Reshaping a Nanobody Against a Hemerythrin-like Protein

A methionine, set in a glycine-rich loop beside helices bearing more methionines, marks the site on our target, a bacterial hemerythrin-like domain-containing protein. The binder is a nanobody. All structures and outcomes here are model predictions, untested by experiment.

Target sequence: MLSCDNKTREVFMSFLGKMFGGGQSEPKNEERSFPLDQGLAAFFQQDHRNCDLDYAELEAALGTGNEEEIKEKWQRFDKNMRRHFEMEEKEFFPQFEQKTGMTQGGPTFVMRMEHARMCVVLEQMAALIEEGQYEEVRNQGDTLLMLAQQHNVKEEGMLYPMAGQHLAQEWSEISESLKRYLD

Starting nanobody: QVQLVESGGGSVQAGGSLRLSCAASGSIFRINDAGWYRQAPGKQRELVAAIFSGGSIYYADFVKGRFTISRDNAKNTVYLQMNSLKPEDTAVYYCKALISRIGDPGDSSHYWGQGTQVTVSS

A model of the two together, with the target as the first chain:
């Protein structure tokens, strides 16, 4: 059972605020997009926001108790999370590893391991969805959000900016390969 | 609140050496991934070197062979040894690090130091 300490609640509330809060600038992260023309860092950062929106819709659906809506939002979220991992692991990380020589012990190795851990949680949530145990889905979802935020901070803070600079010449090839994931 | 504190900057003649240090304040914090960045007047901040918690090290092309990044986990400190300095290395050097609280790796964020000036004269 998720421990409901104040820190966990504050992180969760902050995450929701980021997804639906607005600043003075246009809140681009409130809509899904695939900015292939804006470089590697912008593309993958936006896809984190796309997944955040998918999760928010799932969370809202869980509150309704409507089985069909819950399954629809779950399938969309699960598919797009796995698509995000696949795009990174198949199209981005290998190029970065080849360019930099950082493989085992590097940031992309750690990210692959964290993707695998999040996929274990996704499978647990899928089973709970099938059993109709929506309160437990929500508890596992809180765990997933914590893992995802920790993961995304690492990517957005150093890995993505670094990769965007060092793979700038390769981005046209990478972005072309990413199109097949975005149907 | 945690702070990253850089030290070791200063003025040196071309061909000289400097060693920069970056330490996290507070015994309950750990530096994980870290990097050194620099910003010359009128230019954008650029990555110089990075060291990752898994042991891998990255160097920008312009500094390979002259600079060495390292860490001392017991001192919770990251270093940049800069040798064969050139006037074009003149910049403010910043440390950026992923810092976590001991015992709670889920509570982590990136922090910037305030920067240390490096000036290399001809």

Residues are numbered sequentially along each chain, without an antibody numbering scheme. At the start, the nanobody's CDR2 loop meets the target's Met102, Gly105 and their neighbors, while CDR3 lies against the helical stretch from Val153 to Met158. Each round mutates the best design so far, called the parent, and is judged against it.

Round 1. Summary for arginine 30 to serine with isoleucine 57 to threonine: a predicted improvement. Position 30, in CDR1, has no steady target contact in either form, and position 57, in CDR2, only grazes target Met102 before and after. The binder's Lys96 and His110 stop packing on target Met158. These contacts do not explain the gain. Both mutations are carried forward.

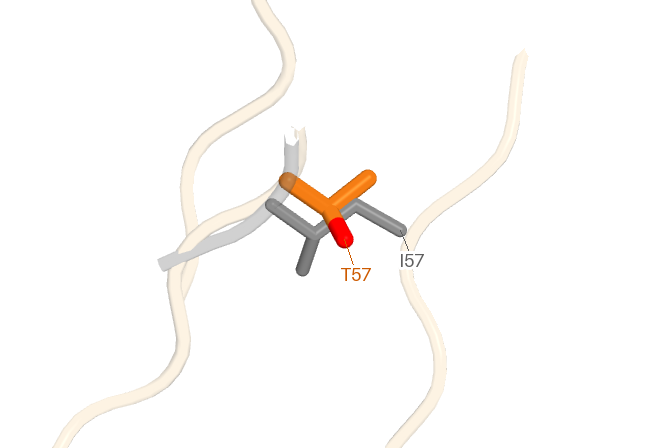
Isoleucine 57 to threonine, with the old side chain gray and the new one orange; target residues, blue in the close-ups, are too distant to appear here. Only one of the repeated predictions is pictured each time, with dashes for its possible hydrogen bonds; the text follows the consensus of the predictions, so the two can differ.

Round 2. Phenylalanine 52 to asparagine with histidine 110 to leucine appears to impair predicted binding severely. In the parent, Phe52 of CDR2 packs against target Met102, Pro107, Met158 and Met162, and His110 of CDR3 rests on target Val153 and Gly157. The variant cannot be placed reliably. A small polar amide seems ill suited to the greasy surroundings of position 52, although either mutation could be responsible.

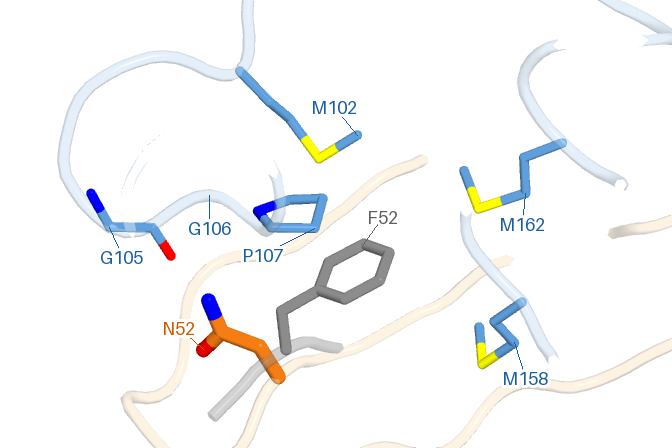
Phenylalanine 52 to asparagine, overlaid on the parent's pose near target Met102, Pro107, Met158 and Met162.

Round 3. With serine 56 to asparagine and serine 108 to tyrosine, predicted affinity comes out far behind the parent's. Ser56, in CDR2, hydrogen-bonds to the target backbone from Gln104 to Gly106; Asn56 merely packs against Met102 and Gly106. In CDR3, Tyr108 leans on target Lys154, where serine only brushed Val153. The binder's Leu47 gains a backbone hydrogen bond to target Gln165, but Gly55 loses its bond to target Gly105 and Phe52 leaves Met158. The larger residues may unseat CDR2.

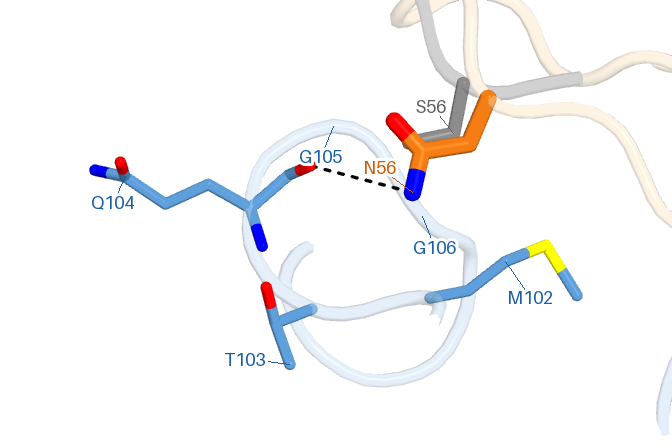
Serine 56 to asparagine beside the target loop from Met102 to Gly106.

Round 4. Summary for phenylalanine 52 to tyrosine with threonine 57 to aspartate: a large predicted setback. No dependable pose emerges. Tyrosine keeps the ring but brings a hydroxyl toward the target's methionines and Pro107, while aspartate puts a charge where threonine skimmed target Met102. Either could be costly beside a nonpolar surface.

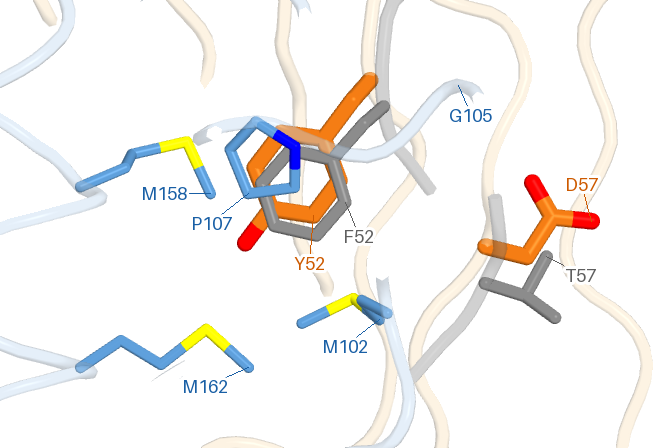
Phenylalanine 52 to tyrosine and threonine 57 to aspartate, with target Met102, Pro107, Met158 and Met162.

Round 5. Aspartate 33 to glutamate with tyrosine 58 to aspartate appears, in the model, to impair binding. The longer Glu33, in CDR1, packs on target Met158, which aspartate hardly reached. Asp58, in CDR2, retains tyrosine's contacts with target Met102 and Met162 and its hydrogen bond to His166, but loses Thr100. Leu47 again bonds to target Gln165, while the binder's Gly55 and Ser56 lose their backbone bonds to target Gly105. Those losses, or carboxylates pressed against methionines, may explain the decline.

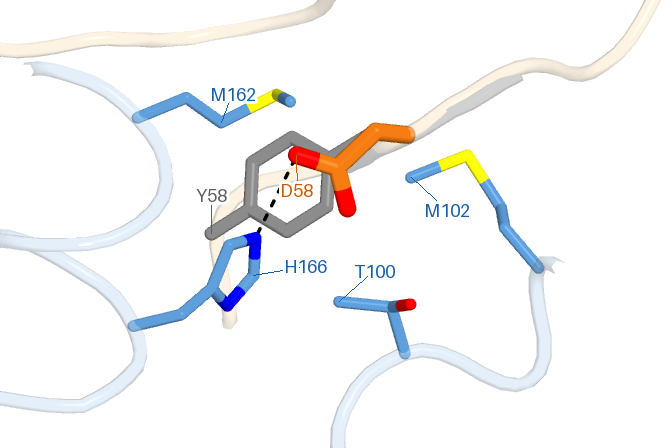
Tyrosine 58 to aspartate, with the parent overlaid on the new pose near target Thr100, Met102, Met162 and His166.

Round 6. The computed affinity of the variant carrying glycine 54 to glutamate and proline 105 to glycine falls far behind. In the parent, Gly54 of CDR2 lightly touches target Gly105, and Pro105 of CDR3 lightly touches target Gln150. The variant has no trustworthy pose. Glutamate may crowd the target loop, and removing proline may loosen CDR3.

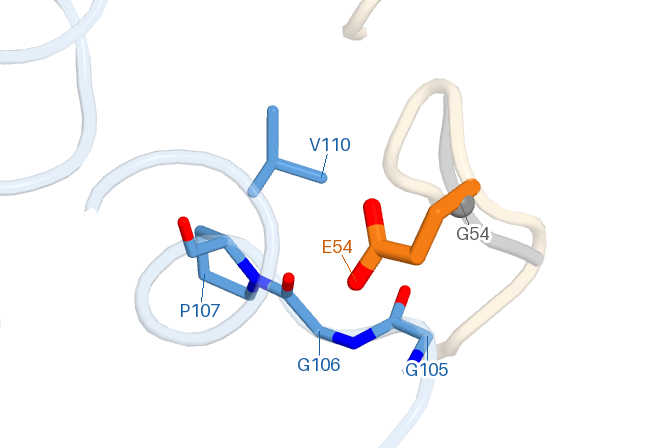
Glycine 54 to glutamate, overlaid on the parent's pose near target Gly105, Gly106, Pro107 and Val110.

Round 7. Summary for phenylalanine 52 to leucine: a large predicted setback. This mutation, made alone, leaves the nanobody without a reliable pose. Leucine is hydrophobic too, so greasiness is apparently insufficient. The broad, flat ring is probably needed to reach target Met102, Pro107, Met158 and Met162 together.

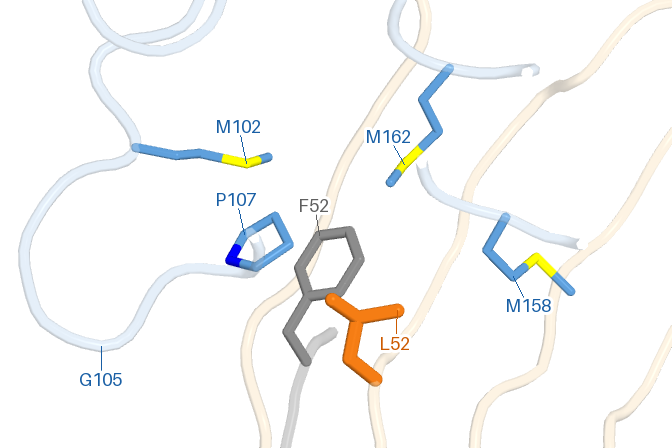
Phenylalanine 52 to leucine among target Met102, Pro107, Met158 and Met162.

Round 8. Phenylalanine 52 to isoleucine appears to weaken modelled binding sharply. Again no convincing pose replaces the parent's. Isoleucine branches close to the backbone and, like leucine, lacks an aromatic face to lay against methionine sulfur and the proline ring. Together with the tyrosine and asparagine variants, this suggests a preference for a ring that is wholly nonpolar.

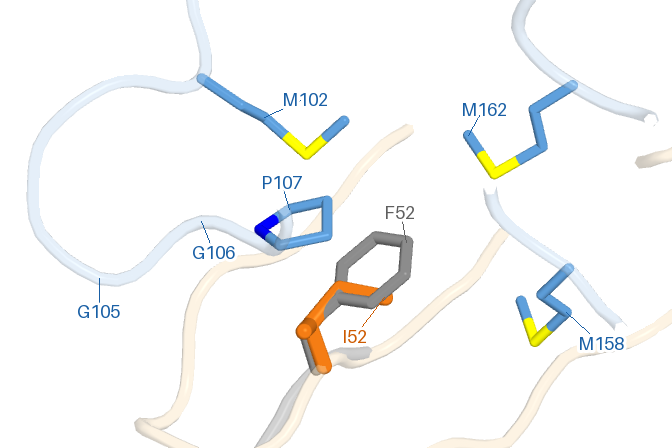
Phenylalanine 52 to isoleucine, overlaid on the parent's pose near target Met102, Pro107, Met158 and Met162.

Round 9. With serine 56 to leucine and histidine 110 to valine, expected affinity comes out far behind. The model cannot settle on a pose. Leucine adds bulk where serine bonded to the target loop's backbone, and valine offers less surface than histidine to target Val153 and Gly157. Their separate effects are unknown.

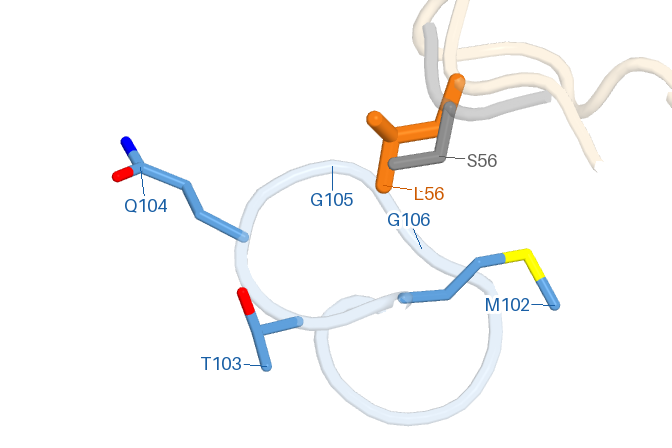
Serine 56 to leucine, overlaid on the parent's pose beside target Met102 through Gly106.

Round 10. Summary for serine 56 to glutamate with serine 108 to threonine: a predicted setback. Glu56 keeps the backbone bond to target Gly105 and packs along the loop, but gives up serine's side-chain hydrogen bonds. Thr108 only brushes target Gln150 and Val153, and the binder's His110 gains a bond to the Val153 backbone. A long, charged side chain plausibly fits poorly against the loop, though the pairing leaves this uncertain.

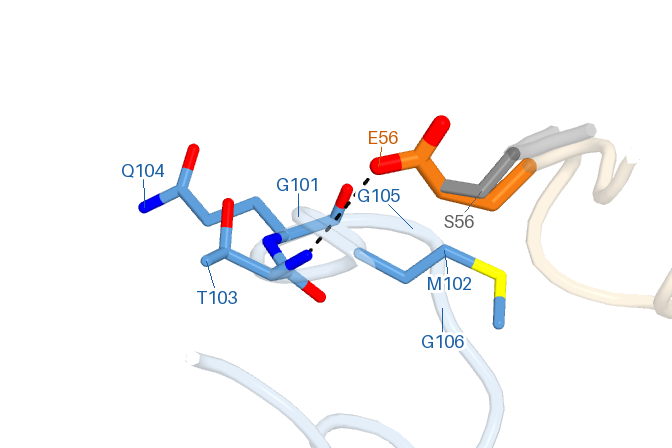
Serine 56 to glutamate beside the target loop from Gly101 to Gly106.

Round 11. Glycine 55 to arginine with tyrosine 58 to phenylalanine appears to reduce predicted binding. Arg55 only grazes target Gly105, losing glycine's backbone hydrogen bond. Phe58 preserves the packing on target Thr100, Met102, Met162 and His166 but has no hydroxyl to bond with His166. Target Met158 loses contact with the binder's Phe52 and gains it with His110. Either missing hydrogen bond could account for the result.

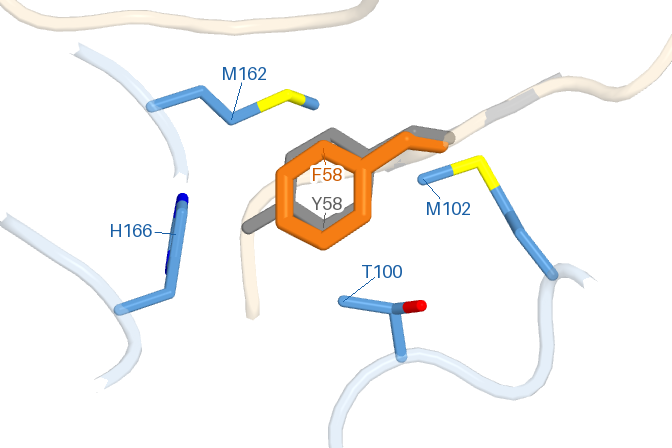
Tyrosine 58 to phenylalanine, with target Thr100, Met102, Met162 and His166.

Round 12. The modelled affinity of the alanine 50 to tryptophan variant comes out far behind the parent's. Ala50, in CDR2, just reaches target Met158, whereas the tryptophan variant has no credible pose. Aromatic rings often pair well with methionine, but there is probably no room for one here.

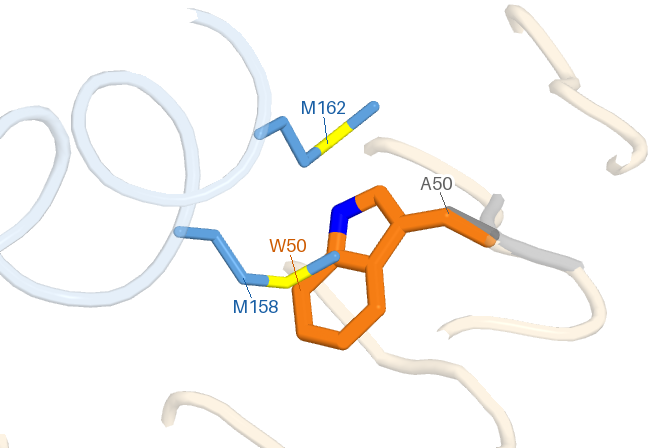
Alanine 50 to tryptophan, overlaid on the parent's pose near target Met158 and Met162.

Round 13. Summary for serine 56 to glycine: a predicted improvement. Glycine gives up the packing on target Met102 and the side-chain hydrogen bonds, keeping only the backbone bond to target Gly105. Serine's extra bonds are thus dispensable. Glycine may let CDR2 turn more comfortably against the target loop, which would also fit the poorer showing of variants with asparagine, leucine or glutamate here. Gly56 joins the parent.

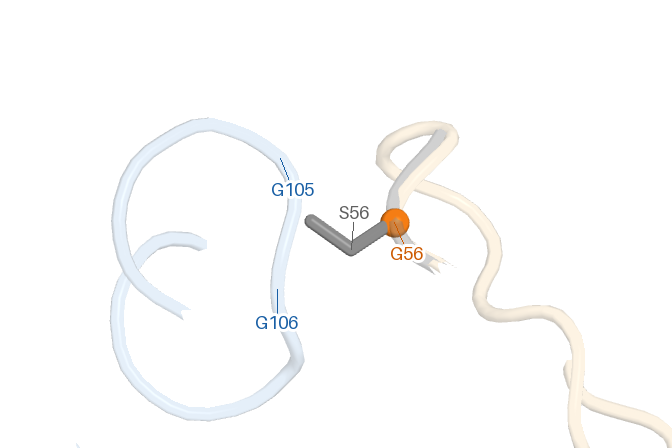
Serine 56 to glycine, with the previous parent overlaid on the new pose beside target Gly105 and Gly106.

Round 14. Glycine 54 to serine appears to impair computed binding greatly. Glycine only skims target Gly105 and Val110, while serine forms a hydrogen bond to the Gly105 backbone. The contacts alone therefore do not explain the loss. The turn may require a backbone conformation, or a closeness of approach, that only glycine allows.

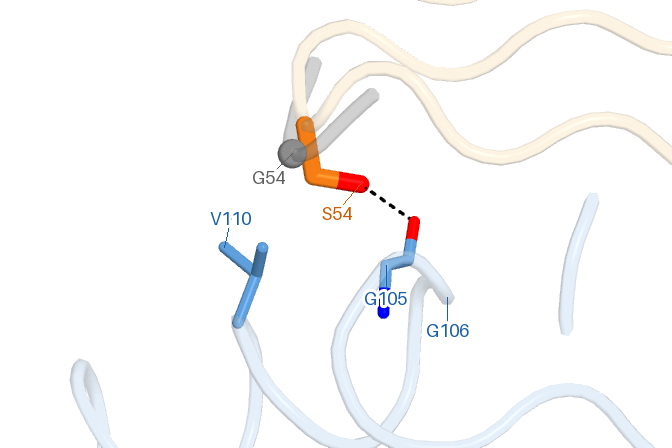
Glycine 54 to serine near target Gly105, Gly106 and Val110.

Round 15. With glycine 54 to aspartate and leucine 98 to lysine, predicted affinity comes out far behind. No reliable pose is found. Position 54 again acquires a side chain, which may be enough to explain this. In addition, Leu98 of CDR3 packs on target Lys154, so lysine there could bring like charges together.

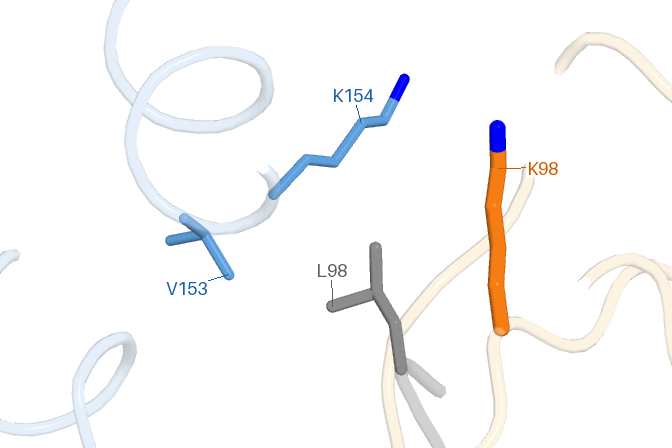
Leucine 98 to lysine near target Val153 and Lys154.

Round 16. Summary for leucine 98 to phenylalanine with histidine 110 to phenylalanine: a predicted improvement. Phe98 extends leucine's contact with target Lys154 to Gln150 and Val153. Phe110 keeps histidine's contacts with target Val153 and Gly157 and adds Lys154 and Met158. The binder's Pro105 loses a backbone hydrogen bond to target Gln150. The rings probably cover the helix better, including the flat patch at glycine and the hydrocarbon stem of lysine. Neither can be credited alone, and both are carried forward.

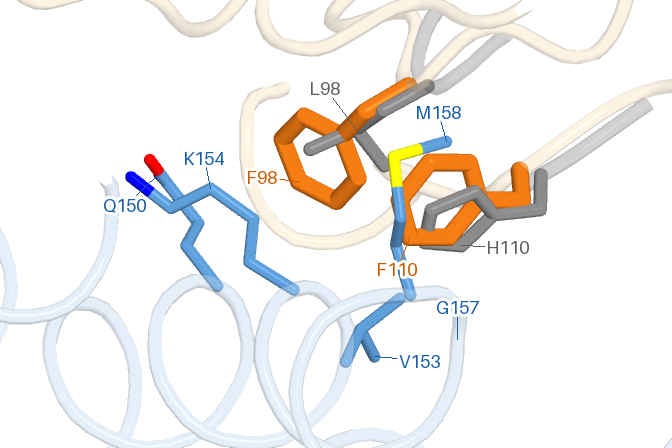
Leucine 98 and histidine 110 to phenylalanine, against target Gln150, Val153, Lys154, Gly157 and Met158.

Round 17. Aspartate 107 to serine appears to have little effect on predicted binding. This CDR3 position makes no lasting target contact with either side chain, so its charge seems to matter little. The parent keeps aspartate.

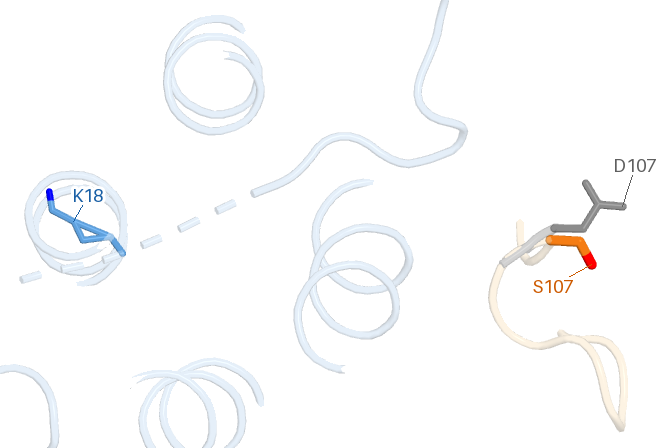
Aspartate 107 to serine, with target Lys18.

Round 18. The expected affinity of the variant with glycine 106 to asparagine and phenylalanine 110 to leucine comes out far behind. Its pose cannot be assigned with confidence. The binder's Gly106 only grazed target Gln149, but may help CDR3 bend, and leucine may fail to span target Val153 to Met158 as the ring did. Either change could be the cause.

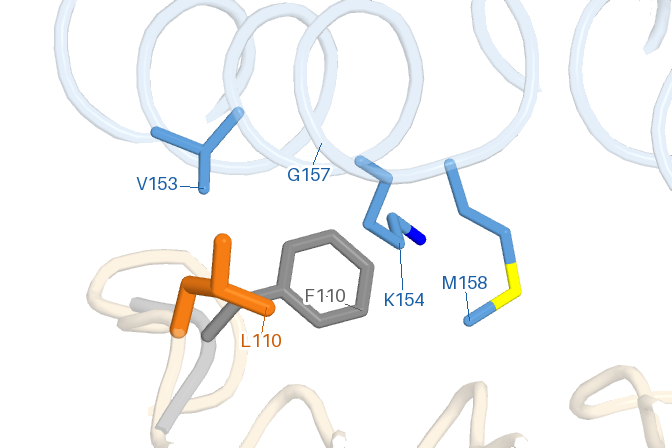
Phenylalanine 110 to leucine, overlaid on the parent's pose near target Val153, Lys154, Gly157 and Met158.

The best design is that of round 16, carrying Ser30, Gly56, Thr57, Phe98 and Phe110. It is predicted to bind far better than the starting nanobody, and its interface is modelled with confidence.

Final nanobody: QVQLVESGGGSVQAGGSLRLSCAASGSIFSINDAGWYRQAPGKQRELVAAIFSGGGTYYADFVKGRFTISRDNAKNTVYLQMNSLKPEDTAVYYCKAFISRIGDPGDSSFYWGQGTQVTVSS

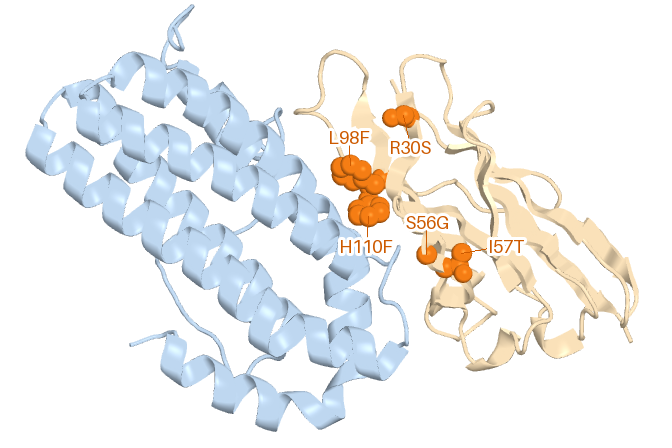
The final complex, with the target pale blue, the binder pale orange and the side chains that differ from the start as orange spheres.

Against this target, the predictions favor aromatic rings on nonpolar surfaces and glycines beside the loop. The binder's Phe52 sits among target Met102, Pro107, Met158 and Met162, and neither leucine nor isoleucine can stand in for it. Tyr58 combines methionine packing with a hydrogen bond to target His166, and framework Leu47 adds packing on Met162. In CDR3, Phe98 and Phe110 together cover the target helix from Gln150 to Met158, while Lys96 bonds to the backbone of target Gly157. Glycine is favored at binder positions 54 and 56, the latter pairing backbone to backbone with target Gly105.

The predictions disfavor bulk at binder position 50 and even a small side chain at 54. Less certainly, since these changes came in pairs, they disfavor larger or charged residues at 55 to 57, replacement of Tyr58, lysine at 98 and aliphatic side chains at 110.